The target is a TDP43_N domain-containing protein from Spiruromorpha.

Target sequence: MASEKPKTDCNESPEYVIVSETEESERLELPLLPDDNSLSLNTLVHAFPGAHGLKYKNSMTGASRALLMDPQGTRFLSPTDGWKNKTFIVIYPHRGSGIYCVARRF

Starting minibinder: SDLTEEILYELIRQMDRGNYREIERIVRRNFGKNAEYAFNMAKQAYYIYEHLGEEQLEEILRILRELRRGR

Modelled complex:
Amino acid sequence: MASEKPKTDCNESPEYVIVSETEESERLELPLLPDDNSLSLNTLVHAFPGAHGLKYKNSMTGASRALLMDPQGTRFLSPTDGWKNKTFIVIYPHRGSGIYCVARRF
Amino acid sequence: SDLTEEILYELIRQMDRGNYREIERIVRRNFGKNAEYAFNMAKQAYYIYEHLGEEQLEEILRILRELRRGR
Repeated sequence: MASEKPKTDCNESPEYVIVSETEESERLELPLLPDDNSLSLNTLVHAFPGAHGLKYKNSMTGASRALLMDPQGTRFLSPTDGWKNKTFIVIYPHRGSGIYCVARRF
Repeated sequence: SDLTEEILYELIRQMDRGNYREIERIVRRNFGKNAEYAFNMAKQAYYIYEHLGEEQLEEILRILRELRRGR
């Protein structure tokens, strides 16, 4: 007999978000950090090398909206209306990759 | 227009030109102890501006105003 205990308490498993390179590309599920419900930049870059941002479509207006990172630049913060029911599209740098190296001098 | 907005657009301009020394000078001058956080926020603004335009910069401006006040 399968004996799955209902788990209604603590953080038993990570929440996942759906990320893809384009609307037509394969979707990957990436785990959120359990402590603060954020998406680590390292998690994103491991799955999508060279990625530096995320966007999603605003369901009310249809416009693309960028997802913000924390001020340390290490993790993406949840959208104001939550992570659920969204597909996030990767943003790759257009040019100027050297700008991202300046942060190490602080 | 306020000074923080002018600072952000100047940072975006210098990031587009690759003027790393000037970027560092601007953030240190205007944000004091918060220079690293301001730089990280300005980088986010730069990629948003480059890919999505200026419409979505208001939240970053709000954060930069707070970082500037607390410098």

Every structure and every effect on binding described here comes from computation, not experiment.

## Variant 1: positions 39 and 47

Phe39→Tyr + Tyr47→Phe, both in the binder's third helix, outperforms the starting design in silico and becomes the reference. Phe47 gives up the tyrosine's hydrogen bond to the backbone of target Leu67, but still lies against His52, Gly53 and Ile91 and adds Tyr100. Tyr39 retains target Phe106 while losing Val102 and Ala103, and binder Tyr20 gains a hydrogen bond to the backbone of target Ile99. The largely nonpolar site at 47 may suit a ring without a hydroxyl, though the mutations' effects cannot be separated here.

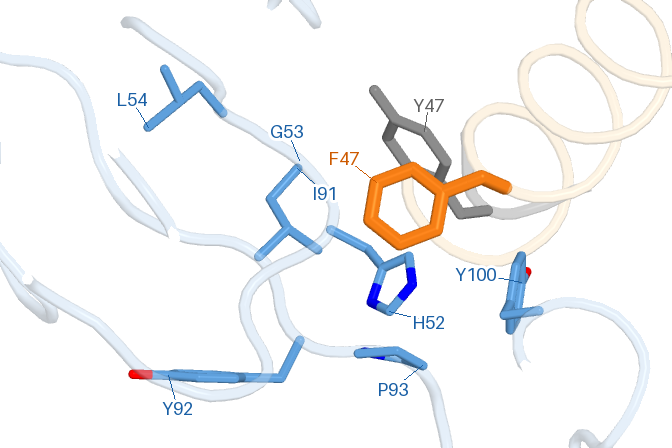
Tyr47→Phe is shown near target His52, Gly53, Ile91 and Tyr100, with the old side chain in gray, the new one in orange and target residues in blue. Each close-up shows one of several predicted models, with close polar atoms joined by dashes; the description keeps to bonds found in a majority of the models.

## Variant 2: position 40

With Asn40→Tyr, computed binding goes down. In the reference, this third-helix asparagine hydrogen-bonds to the backbone of target Pro71; the variant cannot be placed reliably. A short amide probably fits against this target loop better than a long aromatic side chain.

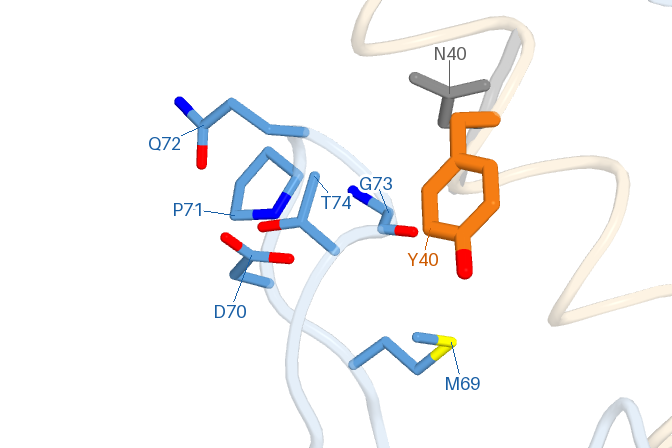
Asn40→Tyr, laid onto the reference pose, is shown beside target Pro71, Gln72 and Gly73.

## Variant 3: position 39

Tyr39→Trp leaves computed binding essentially unchanged and is not kept. Both rings rest against target Phe106. The site appears to have room for the larger indole but offers it no new partner.

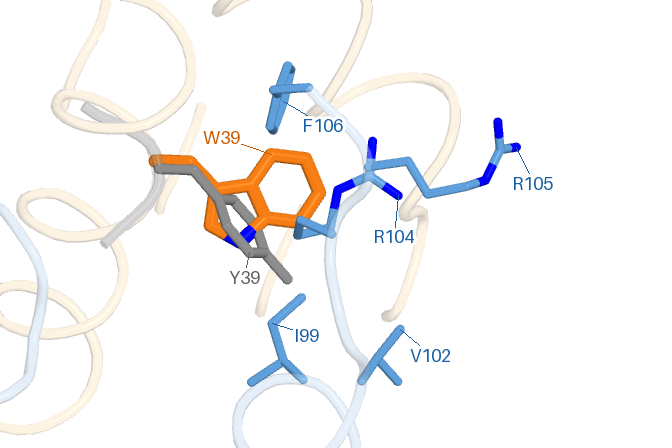
Tyr39→Trp is shown with target Ile99, Val102 and Phe106.

## Variant 4: position 60

Ile60→Asp, in the binder's fourth helix, is predicted to destabilize the complex severely. The isoleucine packs against target Leu68, whereas the aspartate variant has no dependable pose. A charge beside leucine would be costly to strip of water, and the mutation may also disturb the binder's own helix packing.

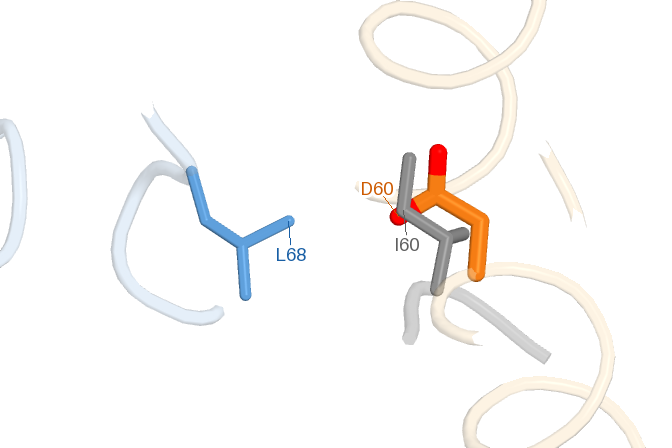
Ile60→Asp is shown next to target Leu68.

## Variant 5: position 44

Gln44→Lys comes out far behind in the prediction. From the third helix, the glutamine lies along target Met69 and hydrogen-bonds to the backbone of Met69 and Asp70. With lysine, the binding mode is uncertain. An amide can both donate and accept hydrogen bonds, so a longer, charged side chain that only donates is probably a poor substitute.

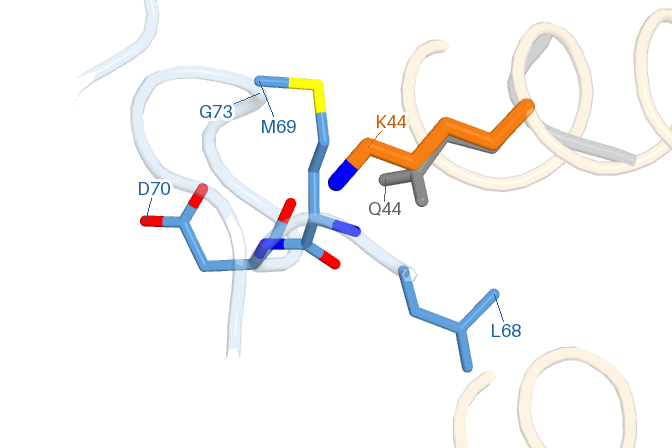
Gln44→Lys, laid onto the reference pose, is shown near target Leu68, Met69 and Asp70.

## Variant 6: positions 20 and 37

Tyr20→Asn + Tyr37→Gly underperforms in silico. In the second helix, Tyr20 covers target Gly98, Ile99, Val102 and Arg105 and hydrogen-bonds to Ile99 and Arg105; asparagine holds no lasting contact. In the third helix, Tyr37 leans on target Pro71 and Gln72, while glycine only grazes Pro71. Other contacts go too, including binder Met15 with target Ile99 and binder Phe47 with target Tyr100. Lost aromatic surface is a plausible cause, with neither position singled out.

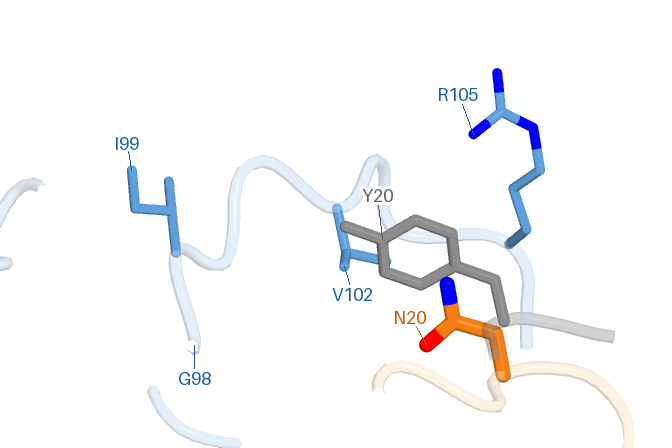
Tyr20→Asn is shown against target Gly98, Ile99, Val102 and Arg105.

## Variant 7: position 41

Met41→Asn is computed to be highly unfavorable. The third-helix methionine sits against target Pro71, and the variant yields no trustworthy placement. Proline's ring offers a nonpolar surface, which a short polar side chain is unlikely to cover as well.

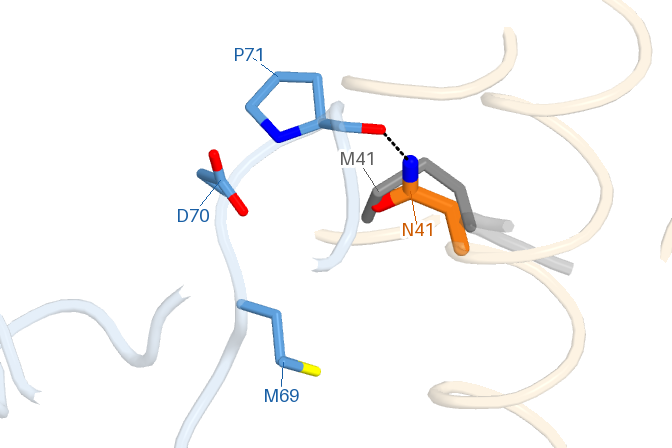
Met41→Asn is shown with target Met69, Asp70 and Pro71.

## Variant 8: positions 39 and 47

Computed binding drops sharply with Tyr39→Ile + Phe47→Ala. The pair removes the ring that meets target Phe106 and the ring that lies over His52, Gly53, Ile91 and Tyr100, and no reliable pose remains. Alanine probably leaves a gap, while branched isoleucine may fit poorly where a flat ring sat. Either could account for the loss.

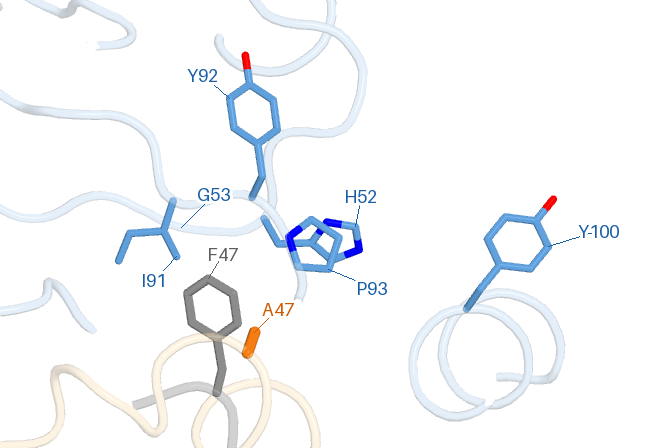
Phe47→Ala is shown near target His52, Gly53, Ile91 and Tyr100.

## Variant 9: positions 43 and 47

Lys43→Arg + Phe47→Gln falls well behind the reference in the prediction. Lys43, a helical turn from Phe47, only brushes target Ile99 and Tyr100, whereas Phe47 is extensively packed. The variant's contacts cannot be read with confidence. Replacing the ring with a polar amide is the likelier cause, although arginine is not tested alone.

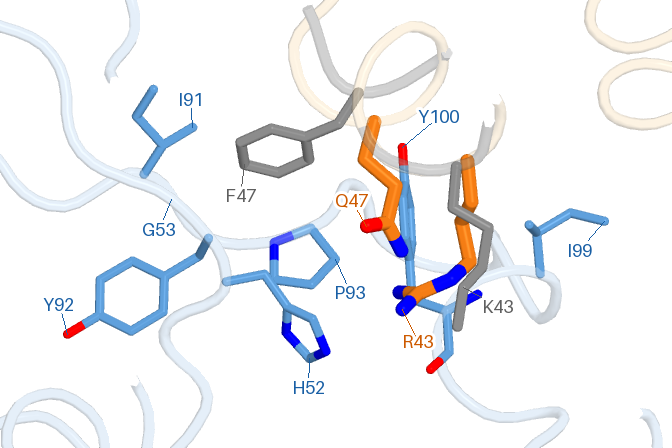
Lys43→Arg + Phe47→Gln, laid onto the reference pose, is shown with target His52, Ile91, Ile99 and Tyr100.

## Variant 10: positions 39 and 44

Tyr39→His + Gln44→Trp is predicted to destabilize the complex. The reference has Tyr39 against target Phe106 and Gln44 bonded to the backbone of target Met69 and Asp70; the variant's placement is unresolved. Histidine offers a smaller, more polar ring, and tryptophan probably cannot reproduce the amide's bonds. Their separate contributions are unknown.

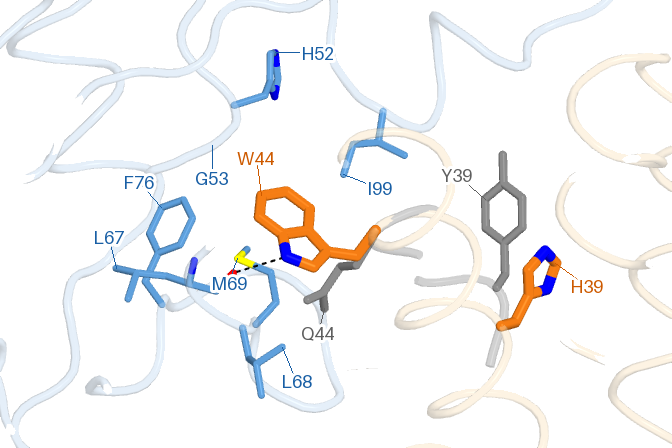
Tyr39→His + Gln44→Trp is shown with target His52, Leu68, Met69 and Ile99.

## Variant 11: position 44

Gln44→Phe underperforms by a wide margin in silico. Its side chain cannot form glutamine's hydrogen bonds to the target's Met69 and Asp70 backbone, and no credible pose emerges. Together with the lysine and tryptophan variants, this suggests that position 44 needs a neutral amide more than charge or bulk.

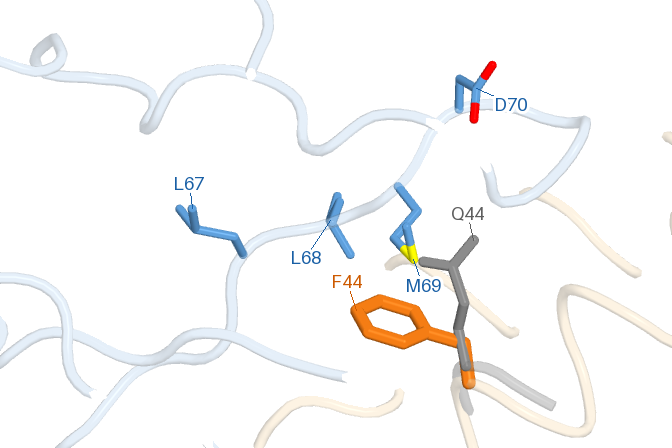
Gln44→Phe is shown beside target Leu68, Met69 and Asp70.

## Variant 12: positions 24 and 43

With Glu24→Phe + Lys43→Trp, computed binding goes down steeply. Glu24, in the second helix, touches target Phe106 in the reference and forms a salt bridge with target Arg105 in the starting design. Lys43 makes only glancing contact with target Ile99 and Tyr100. The variant has no settled pose, so crowding by either ring, or the lost charges, are only possible explanations.

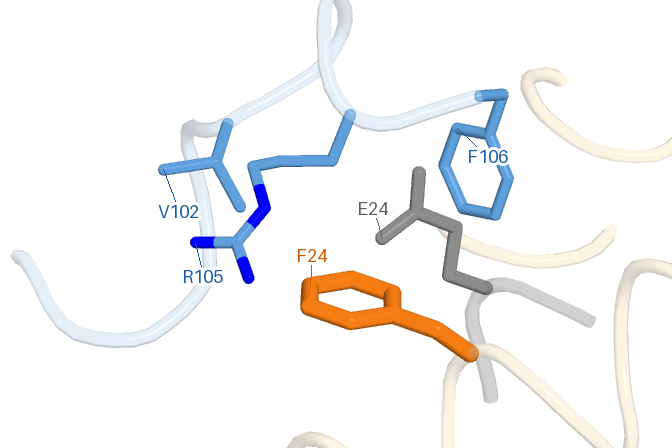
Glu24→Phe is shown with target Val102, Arg105 and Phe106.

## Variant 13: position 52

Leu52→Gly comes out far ahead in the prediction and becomes the reference. In the loop between the binder's third and fourth helices, leucine packs against target Arg65 and Ala66. Glycine instead forms a backbone-to-backbone hydrogen bond with Ala66, and the binder shifts. Its Gly18 bonds to the backbone of target Gly96, Ile23 reaches target Val102, and Tyr20 meets target Cys101, while Met15 and Tyr20 leave target Ile99. Glycine's small size and flexibility probably let the loop approach the target strand, reseating the whole interface.

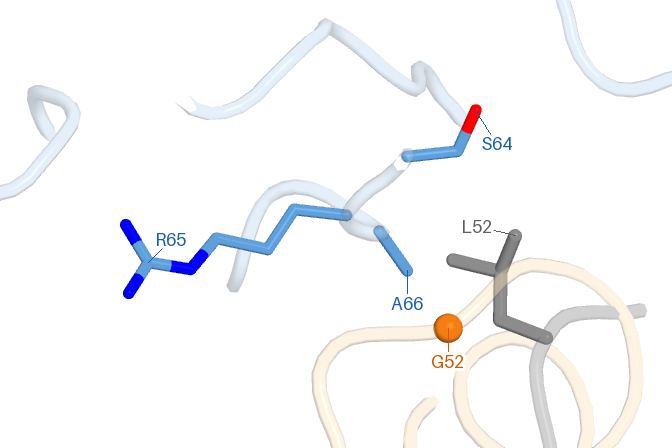
Leu52→Gly is shown next to target Ser64, Arg65 and Ala66.

## Variant 14: position 27

Val27→Leu is computed to be about neutral and is not carried forward. The longer second-helix side chain packs against target Phe106, which valine scarcely reaches. Binder His51 gains a hydrogen bond to target Lys55, while binder Gln44 gains contact with target Leu68 but loses its bond to Asp70. These changes may offset one another.

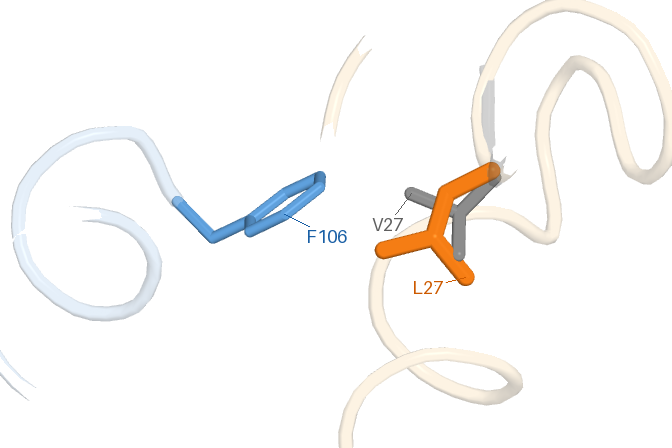
Val27→Leu is shown beside target Phe106.

## Variant 15: position 56

Gln56→Glu, in the fourth helix, is computed to be strongly unfavorable. Glutamine hydrogen-bonds to the backbone of target Ala66 and touches Leu68. Glutamate keeps Leu68 and trades the backbone bond for a salt bridge with target Arg65 and a hydrogen bond to target Tyr56. The pose moves: binder Glu36 pairs with target Arg105, but binder Gly18 loses target Gly96, and binder Tyr20 loses target Gly98 and Cys101. The amide's backbone bond may help hold an alignment worth more than the new salt bridges.

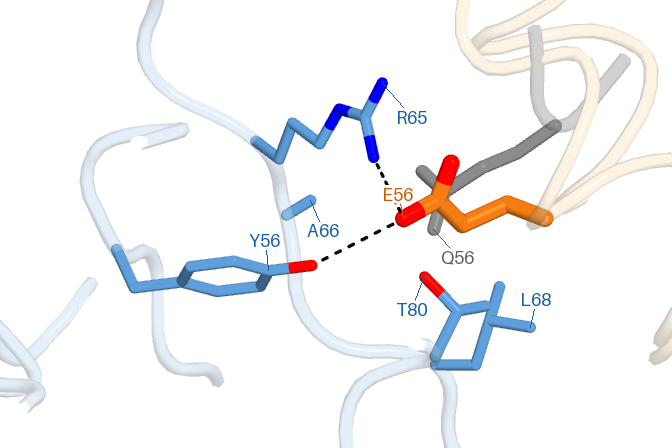
Gln56→Glu is shown with target Tyr56, Arg65, Ala66 and Leu68.

## Variant 16: position 39

Tyr39→Phe is predicted to stabilize the complex and becomes the reference, restoring the starting residue. Tyrosine here packs against target Val102, Ala103 and Phe106 and hydrogen-bonds to the Ile99 backbone; phenylalanine packs against all of them without that bond. Binder Met15 regains target Ile99 and binder Arg28 meets target Phe106, although binder Asn40 and Gln44 lose their bonds to target Pro71 and Asp70, respectively. This nonpolar helix face seems to prefer a plain ring. That hints that Phe47 drove the gain in variant 1, though the pose has since changed.

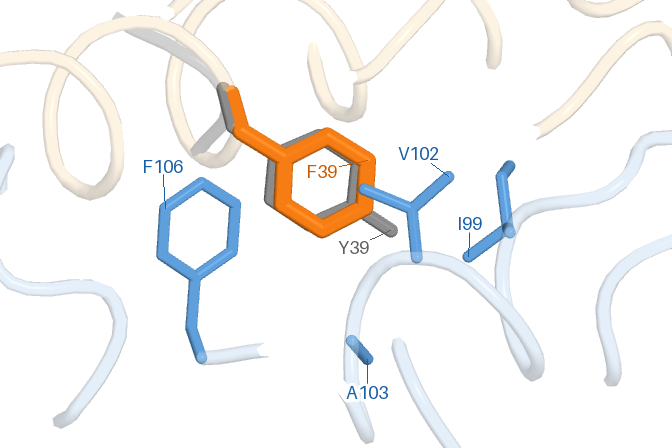
Tyr39→Phe is shown against target Ile99, Val102, Ala103 and Phe106.

## Variant 17: positions 46 and 56

Tyr46→Gln + Gln56→Glu greatly underperforms in silico. In the reference, third-helix Tyr46 rests on target Ile99, and Gln56 hydrogen-bonds to target Arg65 and the Ala66 backbone. The variant cannot be positioned with confidence. Glutamate alone is very unfavorable in variant 15, so it may explain this result, leaving the cost of losing Tyr46 unknown.

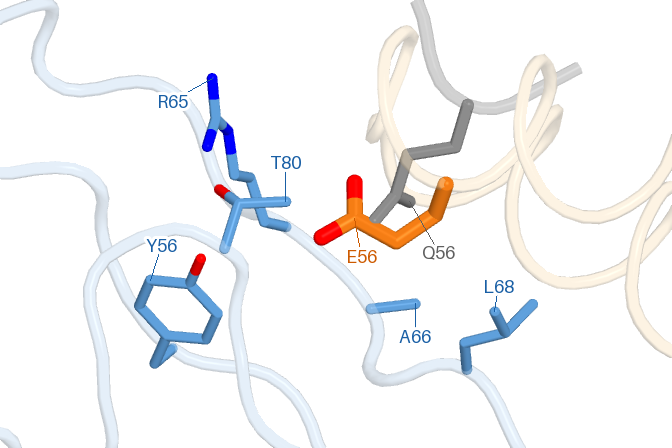
Gln56→Glu is shown near target Tyr56, Arg65, Ala66 and Leu68.

## The resulting design

Variant 16 is the best overall. It differs from the start by Tyr47→Phe + Leu52→Gly, comes out far ahead of it in the prediction, and has a confidently modelled interface.

Final sequence: SDLTEEILYELIRQMDRGNYREIERIVRRNFGKNAEYAFNMAKQAYFIYEHGGEEQLEEILRILRELRRGR

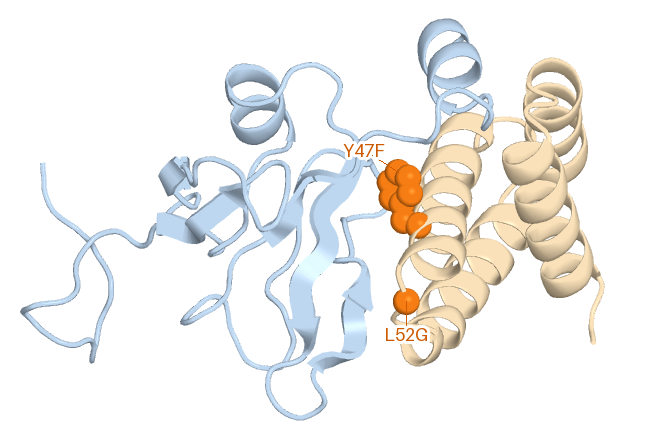
The whole final complex is shown with the target in pale blue, the binder in pale orange and the side chains that differ from the start as orange spheres.

## What the target wants

The predictions favor nonpolar rings at two sites: binder Phe39 against the target helix spanning Ile99 to Phe106, and binder Phe47 over target His52, Gly53, Ile91 and Pro93. Binder Met41 and Ile60 are best left hydrophobic. Binder Tyr20 and Tyr37 also look worth keeping, though they are only tested together.

Along the target's Ala66 to Gln72 stretch, the predictions favor hydrogen bonds to the backbone. The binder supplies these through neutral amides at Asn40, Gln44 and Gln56, and through the main chain of Gly52, whose introduction gives the largest computed gain.

They disfavor aromatic replacements at binder positions 40 and 44, charges at 44, 56 and 60, and, on evidence from paired mutations, small or polar residues at 47. Extra bulk at 27 or 39 brings no predicted benefit, and a new salt bridge to target Arg65 does not make up for a lost backbone bond and a displaced pose.